A binder at this site on the DUF3892 domain-containing protein from Micrococcales had to satisfy two kinds of chemistry at once. Tryptophan and phenylalanine rings offered nonpolar surface to cover, while arginine, histidine and glutamine side chains needed polar partners wherever the binder displaced their water.

The target sequence was: MADAEIKNVRKNREGDITHVGVTGRWVWTVAQVVSSVEAGSNTFYVMCPRRANVIVAKTARGYKFLKTTADTTTKNNLDSLPPL

The starting binder, a nanobody, was: EVQLLESGGGEVQPGGSLRLSCAASGFTISDNPMSWYRQAPGKQREWVSTIFEDGDAIYAESVKGRFTISRDNAKNTLYLQMSSLRAEDTAVYYCATSLPPPSPGSPDGPAYWGQGTLVTVKP

In silico complex, binder last:
């Protein structure tokens, strides 16, 4: 199991995060991260400024997305990261 | 079985051009981000460019305006068009991808790499 910091995100036109990673090092799709987290293969975190773990969440309709343990109703820590 | 096979490297004069190819098998290149990396002798491997599933691309500052990443989905082949080549572009070039694993992977880099193709820009 590898533990990795996410430093950068890519968003679609609707503002949804579609890719995460570290520019110049690695890029994974959200689907790849979800699959890895659910399989127990990797853990992910952000620094905002302290470590916040990345977890898989679901919308009311069942779509999976990524959030952090430090997110609030008004703050999305992944959304605040610089673009890939 | 996932395979990535680079070709098109060679010797070129400064200011010259080369097109690198990466033939992929075992997966569909248009479903994943695809990247080029390079490694000069004695140096760490460095990122060059990424093309995303929708065809949008990003580049390292050192190559922006000189290199173009592209793909041919019908041939399942990734390309890197290199122009205005300089001595510092001399390196082994690798195509690379990450795929969703059934097995443990490392997000510190792409999970799959080609064997590389050497580009030498003569002084």
């Amino acid at each position: 199991m590898a533990d990795a910091e996410i430093k950068n995100v890519r968003k679609n036109r609707e503002g949804d995060i579609t890719h995460v990673g570290v520019t110049g090092r690695w890029v994974w799709t959200v689907a790849q991260v979800v699959s890895s987290v659910e399989a127990g293969s990797n853990t992910f975190y952000v620094m905002c400024p302290r470590r916040a773990n990345v977890i898989v969440a679901k919308t009311a309709r069942g779509y999976k997305f990524l959030k952090t343990t430090a997110d609030t109703t008004t703050k999305n820590n992944l959304d605040s990261l610089p673009p890939l | 079985e996932v395979q990535l096979l680079e070709s098109g490297g060679g010797e070129v004069q400064p200011g010259g051009s080369l097109r690198l190819s990466c033939a992929a098998s075992g997966f569909t290149i248009s479903d994943n981000p695809m990247s080029w990396y390079r490694q000069a002798p004695g140096k760490q491997r460095e990122w060059v460019s990424t093309i995303f599933e929708d065809g949008d691309a990003i580049y390292a500052e050192s190559v922006k305006g000189r290199f173009t990443i592209s793909r041919d989905n019908a041939k399942n082949t990734l390309y890197l068009q290199m122009s205005s080549l300089r001595a510092e572009d001399t390196a082994v070039y690798y195509c690379a991808t990450s795929l969703p694993p059934p097995s443990p992977g490392s997000p510190d880099g792409p999970a799959y790499w080609g064997q590389g193709t050497l580009v030498t820009v003569k002084p």

Residues are numbered sequentially along each chain, not by an antibody scheme. All structures and outcomes here were computed, and none was tested by experiment.

In the starting model, the binder's CDR2 met target R10, H19 and L84, and its CDR1 rested on target V27 and T29. Framework residues Y37 and W47 lay against the target stretch from T23 to R25, while CDR3 reached target Q32 and the aromatic patch of W26, W28 and F44. Each round edited the best design so far, called the reference, and was judged against it.

Round 1 made D108W in CDR3, which, per the model, probably did not alter affinity for the target. The aspartate had only grazed target R25 and W26, whereas the tryptophan lay against R25. An indole can pair well with arginine, but the added contact brought no evident net gain, and the starting design remained the reference.

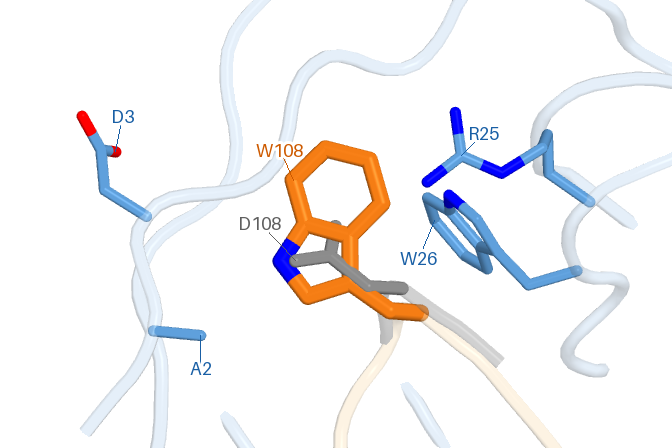
D108W is shown with the old side chain in gray, the new one in orange, and target A2, D3, R25 and W26 in blue. Throughout, dashed lines are the polar contacts of just the one model drawn; the text goes by what most predictions agree on, which may be fewer bonds.

With D108I engineered into the binder in round 2, the target was predicted to find it a tighter partner. Where the aspartate had made little contact, isoleucine settled against target A4, W26, W28, N42 and F44, and the backbone of binder S106 gained a hydrogen bond to target N42. Binder P107 gave up its contact with target A4 and its backbone hydrogen bond to W26. Covering the aromatic patch with a branched hydrocarbon plausibly outweighed those losses, and D108I became the reference.

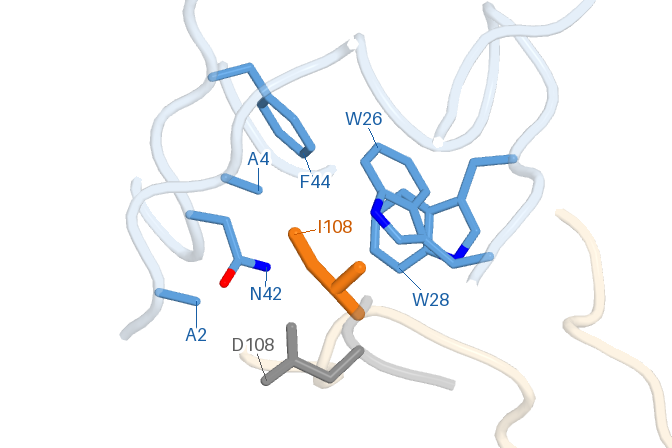
D108I is shown among target A4, W26, W28, N42 and F44, with the old binder laid onto the new pose.

Introducing S98D+G105S into CDR3 in round 3 decreased predicted affinity. Binder S98 had hydrogen-bonded to target W28 and, through its backbone, to Q32; the aspartate merely rested against Q32. Binder Y37 also lost its hydrogen bond to the backbone of target R25, while position 105 stayed at the fringe near target S41. The missing hydrogen bonds offered a likely explanation, though the two edits' effects could not be separated.

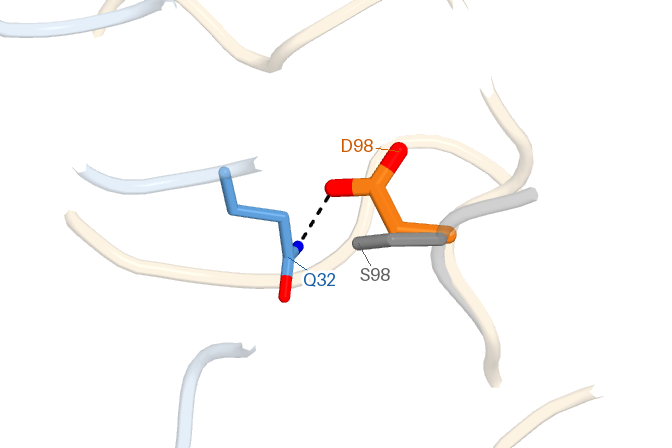
S98D is shown beside target Q32, with the old binder laid onto the new pose.

In round 4, the G105Q variant seemed in the model to bind less strongly than the reference. Glycine had brushed target M1 and S41, and glutamine brushed only S41. Such faint contacts did not explain the loss; the loop may have needed the backbone freedom of glycine.

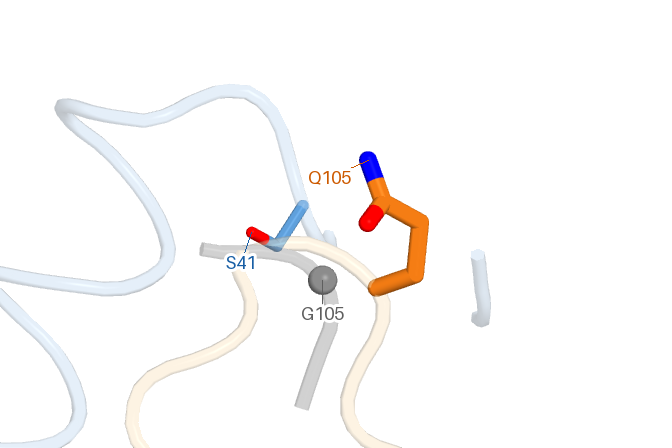
G105Q is shown near target S41.

What F52V did in round 5 was sharply reduce predicted binding. The CDR2 phenylalanine had lain against target R10 and H19, and with valine the binder could not be placed reliably. A flat ring suits the planar groups of arginine and histidine, and valine was probably too short to stand in for it.

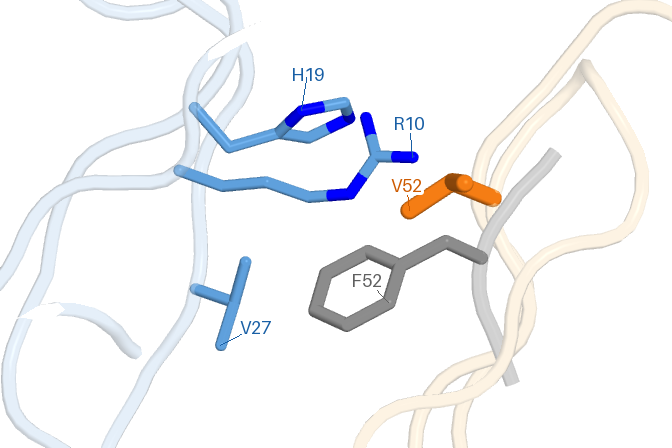
F52V is shown with target R10, H19 and V27.

Introduced into CDR3 in round 6, G109I gave a computed affinity that was severely compromised. Glycine had skimmed target W26 and W28, and isoleucine did no more than skim R25 and W26. Binder E53 and D56 even gained packing against target H19 and R10, respectively, so the contacts left the drop unexplained. A bulky, beta-branched residue may have strained a backbone shape that glycine allowed.

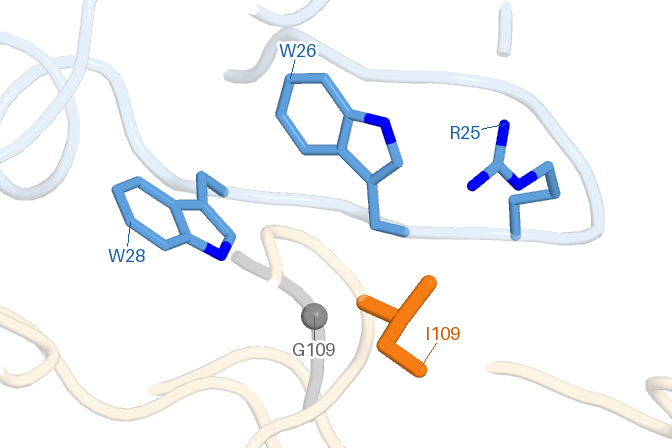
G109I is shown with target R25, W26 and W28.

Round 7 made E53Y, which, per the model, probably lowered affinity a great deal. The CDR2 glutamate had hydrogen-bonded to target H19, and the tyrosine variant found no dependable binding position. Tyrosine can form hydrogen bonds too, but its large, neutral ring was apparently a poor substitute for a carboxylate.

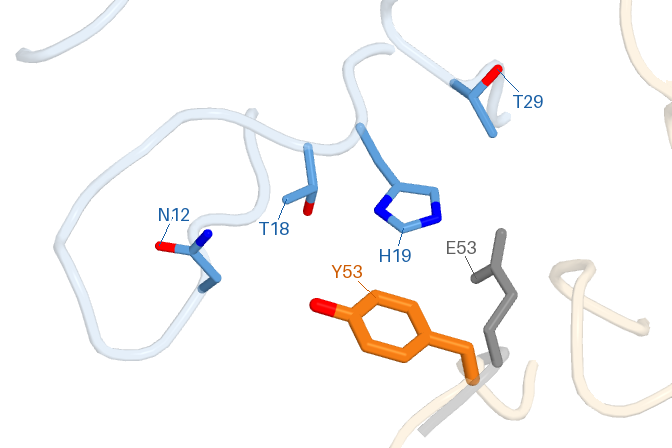
E53Y is shown with target N12, T18, H19 and T29.

With P100F+G105S engineered into CDR3 in round 8, the target was predicted to find the binder a far looser partner. In the reference, which still carried I108, binder P100 had lightly touched target Q32, and G105 had brushed target M1 and S41. The variant yielded no trustworthy complex, leaving no new contacts to interpret and no way to assign the loss to either edit.

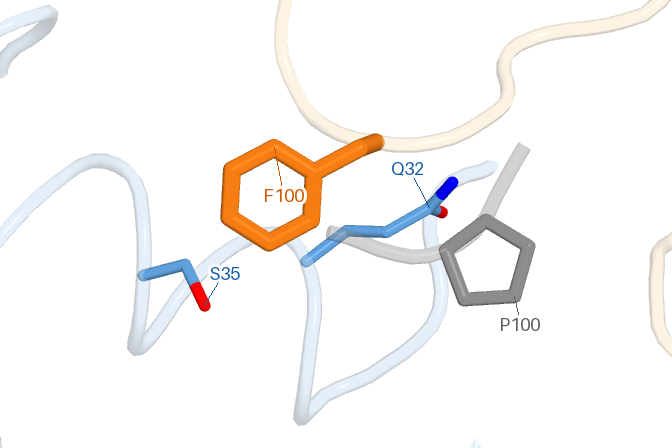
P100F is shown beside target Q32 and S35.

Introducing D31L+G105S in round 9 decreased modelled affinity. Neither aspartate nor leucine at CDR1 position 31 kept steady contact with the target, and binder S105 only grazed target S41, so the contacts said little. Every variant that replaced G105 had fared worse, which suggested a preference for glycine, although G105S was never tried alone.

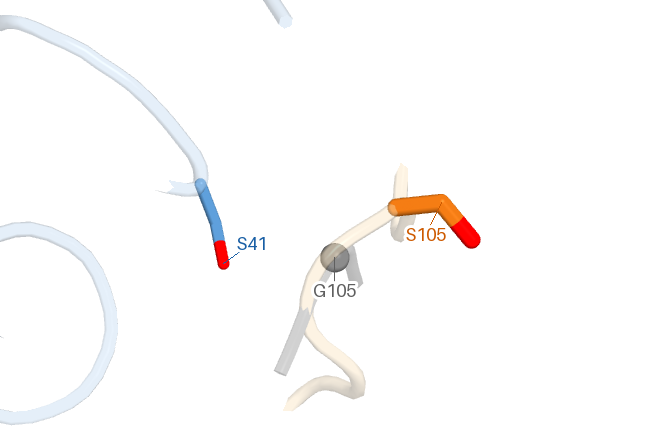
G105S is shown near target S41.

In round 10, the D56W variant seemed, by prediction, to bind far less strongly than the reference. The CDR2 aspartate had formed a salt bridge with target R10, and with tryptophan no convincing complex emerged. The lost charge pairing, the added bulk or both could have been responsible.

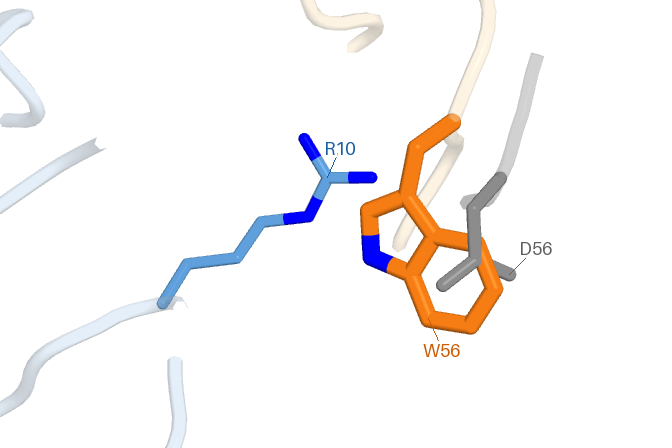
D56W is shown beside target R10.

What P33V+S98D did in round 11 was reduce predicted binding. Binder P33 had rested on target T29, whereas valine only brushed H19 and T29. Binder D98 hydrogen-bonded to target W28 and packed against it, but lacked serine's backbone bond to target Q32. The bond from binder Y37 to target R25 disappeared again. Both variants containing S98D thus shared two losses, which cast suspicion on that edit without isolating it.

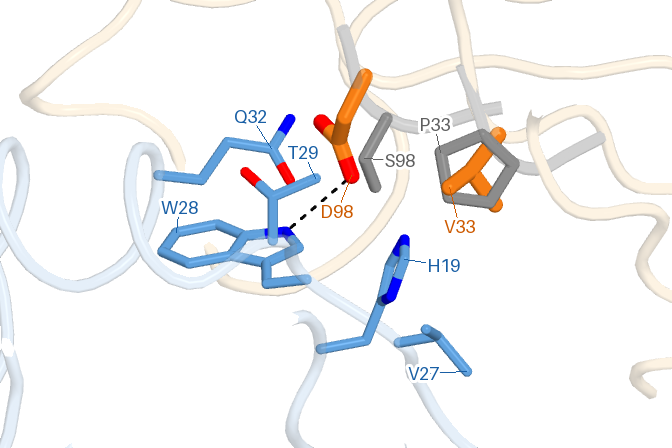
P33V+S98D is shown with target H19, V27, W28, T29 and Q32.

Introduced in round 12, F52H gave a predicted affinity that was badly compromised. Phenylalanine's packing against target R10 and H19 gave way to a binder with no reliable placement. Histidine kept a flat ring, so the position seemed also to require the size or hydrophobicity of phenylalanine.

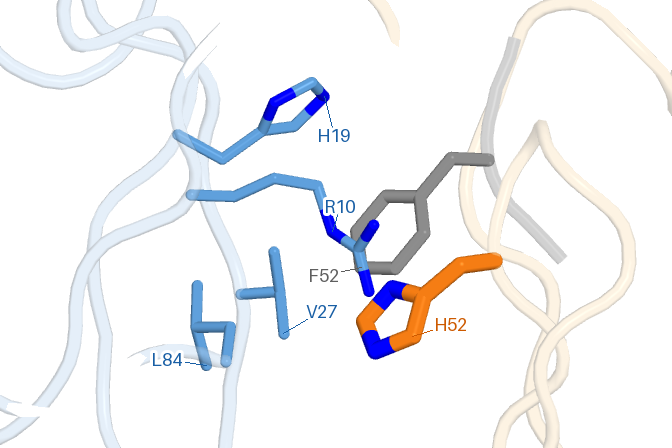
F52H is shown with target R10, H19, V27 and L84.

Round 13 made E53D, which, per the model, probably left affinity unaltered. The shorter acid kept the hydrogen bond to target H19. Elsewhere, binder P33 gained contact with target V27 and binder I108 with target A2, while binder S106 lost its bond to target N42. Set beside E53Y, this suggested that the carboxylate mattered more than its exact reach. The reference kept E53.

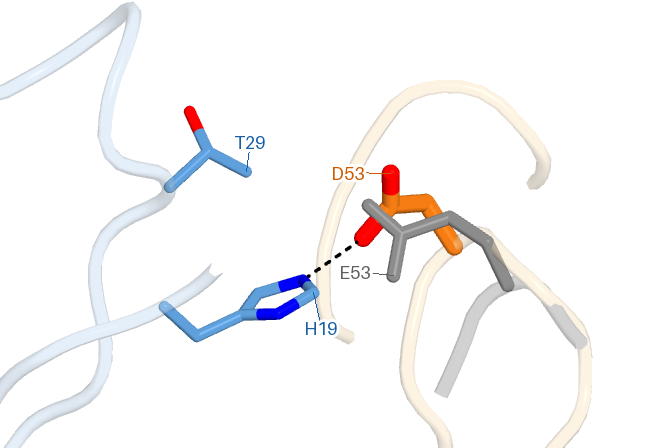
E53D is shown with target H19 and T29.

With P100F+I108D engineered into the binder in round 14, the target was predicted to find it a far tighter partner. The binder shifted on the target, and where proline had only grazed Q32, F100 lay along the target helix at A31, Q32 and S35. Binder P102 gained packing against target W28, Q32 and S35. Position 108 traded the aromatic patch for a salt bridge with target R25, and the backbone bonds from binder S98 to target Q32 and from binder S106 to target N42 were lost.

This variant became the reference. Because I108D restored the original residue, it differed from the start by P100F alone, so the gain over the start belonged to phenylalanine, probably through its broader cover of the helix. The same edit had fared very poorly alongside I108 and S105 in round 8. Perhaps F100 and I108 favored incompatible loop arrangements, or perhaps S105 interfered.

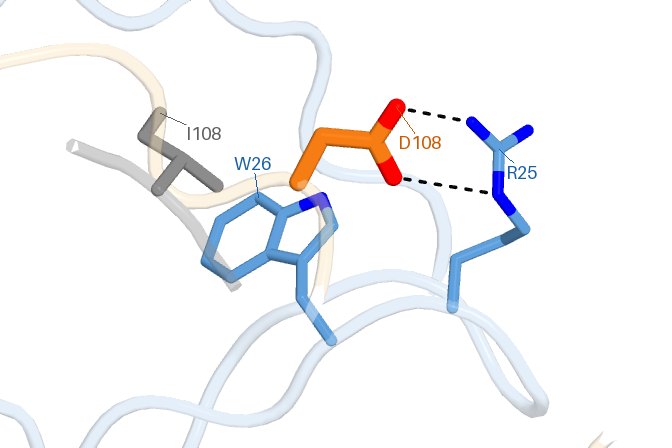
I108D is shown with target R25 and W26, with the old binder laid onto the new pose.

Introducing P33V alone in round 15 increased predicted affinity. In the shifted complex, the CDR1 proline had only skimmed target H19, V27 and T29, whereas valine packed against V27, a plausible match between small hydrophobic side chains. The edit was carried forward. Its different showing in round 11 could have reflected the accompanying S98D or the earlier reference's geometry.

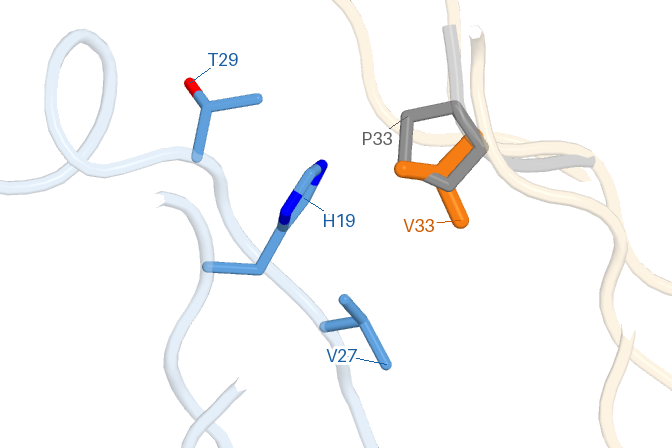
P33V is shown with target H19, V27 and T29.

In round 16, the D54Y variant seemed in the model to bind much less strongly than the reference. Binder D54 had made a salt bridge with target R10, and the tyrosine variant could not be positioned with confidence. As at position 56, a large neutral ring apparently could not replace a compact acid beside this arginine.

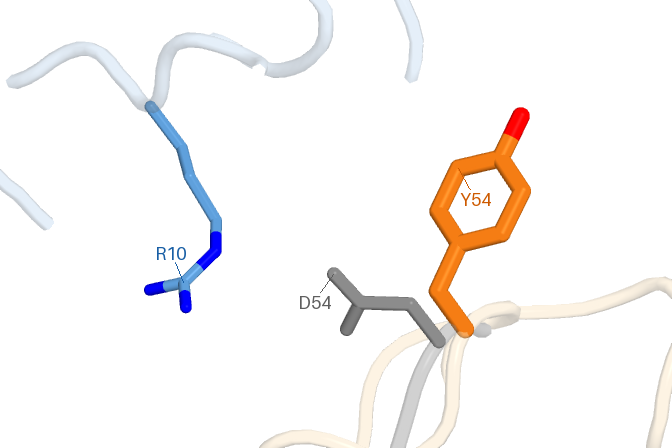
D54Y is shown beside target R10.

What F52D did in round 17 was greatly reduce computed binding. It removed the ring that had covered target R10 and H19, and no credible complex remained. Although an acid might have paired with arginine, the results for valine, histidine and aspartate together pointed to a need for a broad nonpolar face.

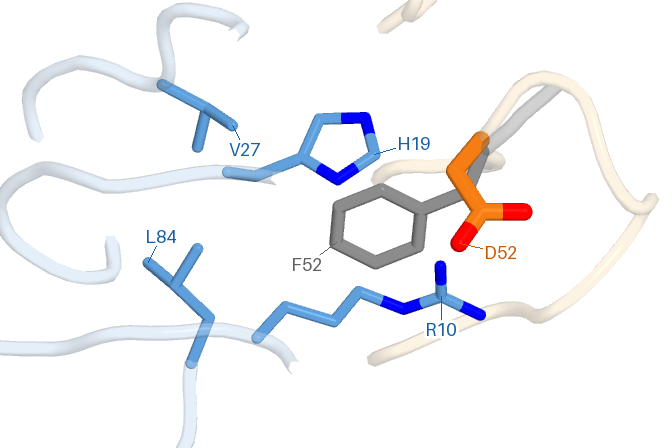
F52D is shown with target R10, H19, V27 and L84, with the variant laid onto the earlier design's pose.

The best design overall came from round 15 and carried P33V+P100F relative to the start. Its interface was modelled with confidence, and it was predicted to bind far better than the starting nanobody.

Its sequence was: EVQLLESGGGEVQPGGSLRLSCAASGFTISDNVMSWYRQAPGKQREWVSTIFEDGDAIYAESVKGRFTISRDNAKNTLYLQMSSLRAEDTAVYYCATSLFPPSPGSPDGPAYWGQGTLVTVKP

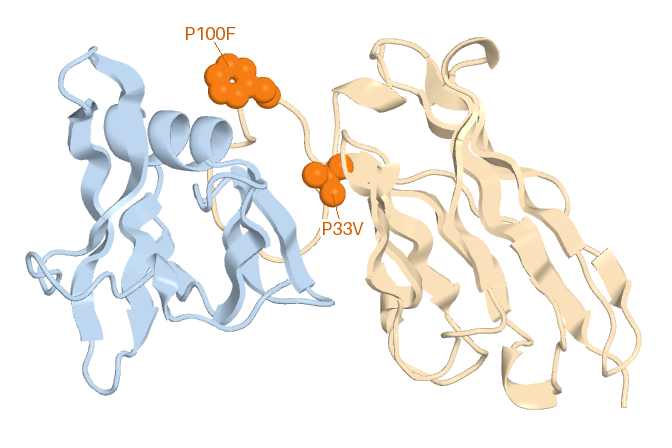
The whole final complex is shown with the target in pale blue, the binder in pale orange, and the side chains changed by P33V+P100F as orange spheres.

Around target R10 and H19, the predictions favored keeping the binder's CDR2 chemistry: phenylalanine at 52, either acid at 53, and aspartates at 54 and 56. They favored valine at 33 against target V27, and phenylalanine at 100 on the target helix, with P102 packing alongside. In that arrangement binder P107 covered target A4, W26 and W28, and binder D108 paired with target R25. Binder Y37, W47 and I58 supplied further contacts but were never varied. The predictions argued against smaller or more polar residues at 52, aromatic replacements for the CDR2 acids, and side chains in place of G105 and G109, whose backbones finally bonded to target N42 and R25, respectively. Less firmly, they disfavored aspartate at 98 and cautioned against assuming that I108 and F100, each beneficial alone, would work together.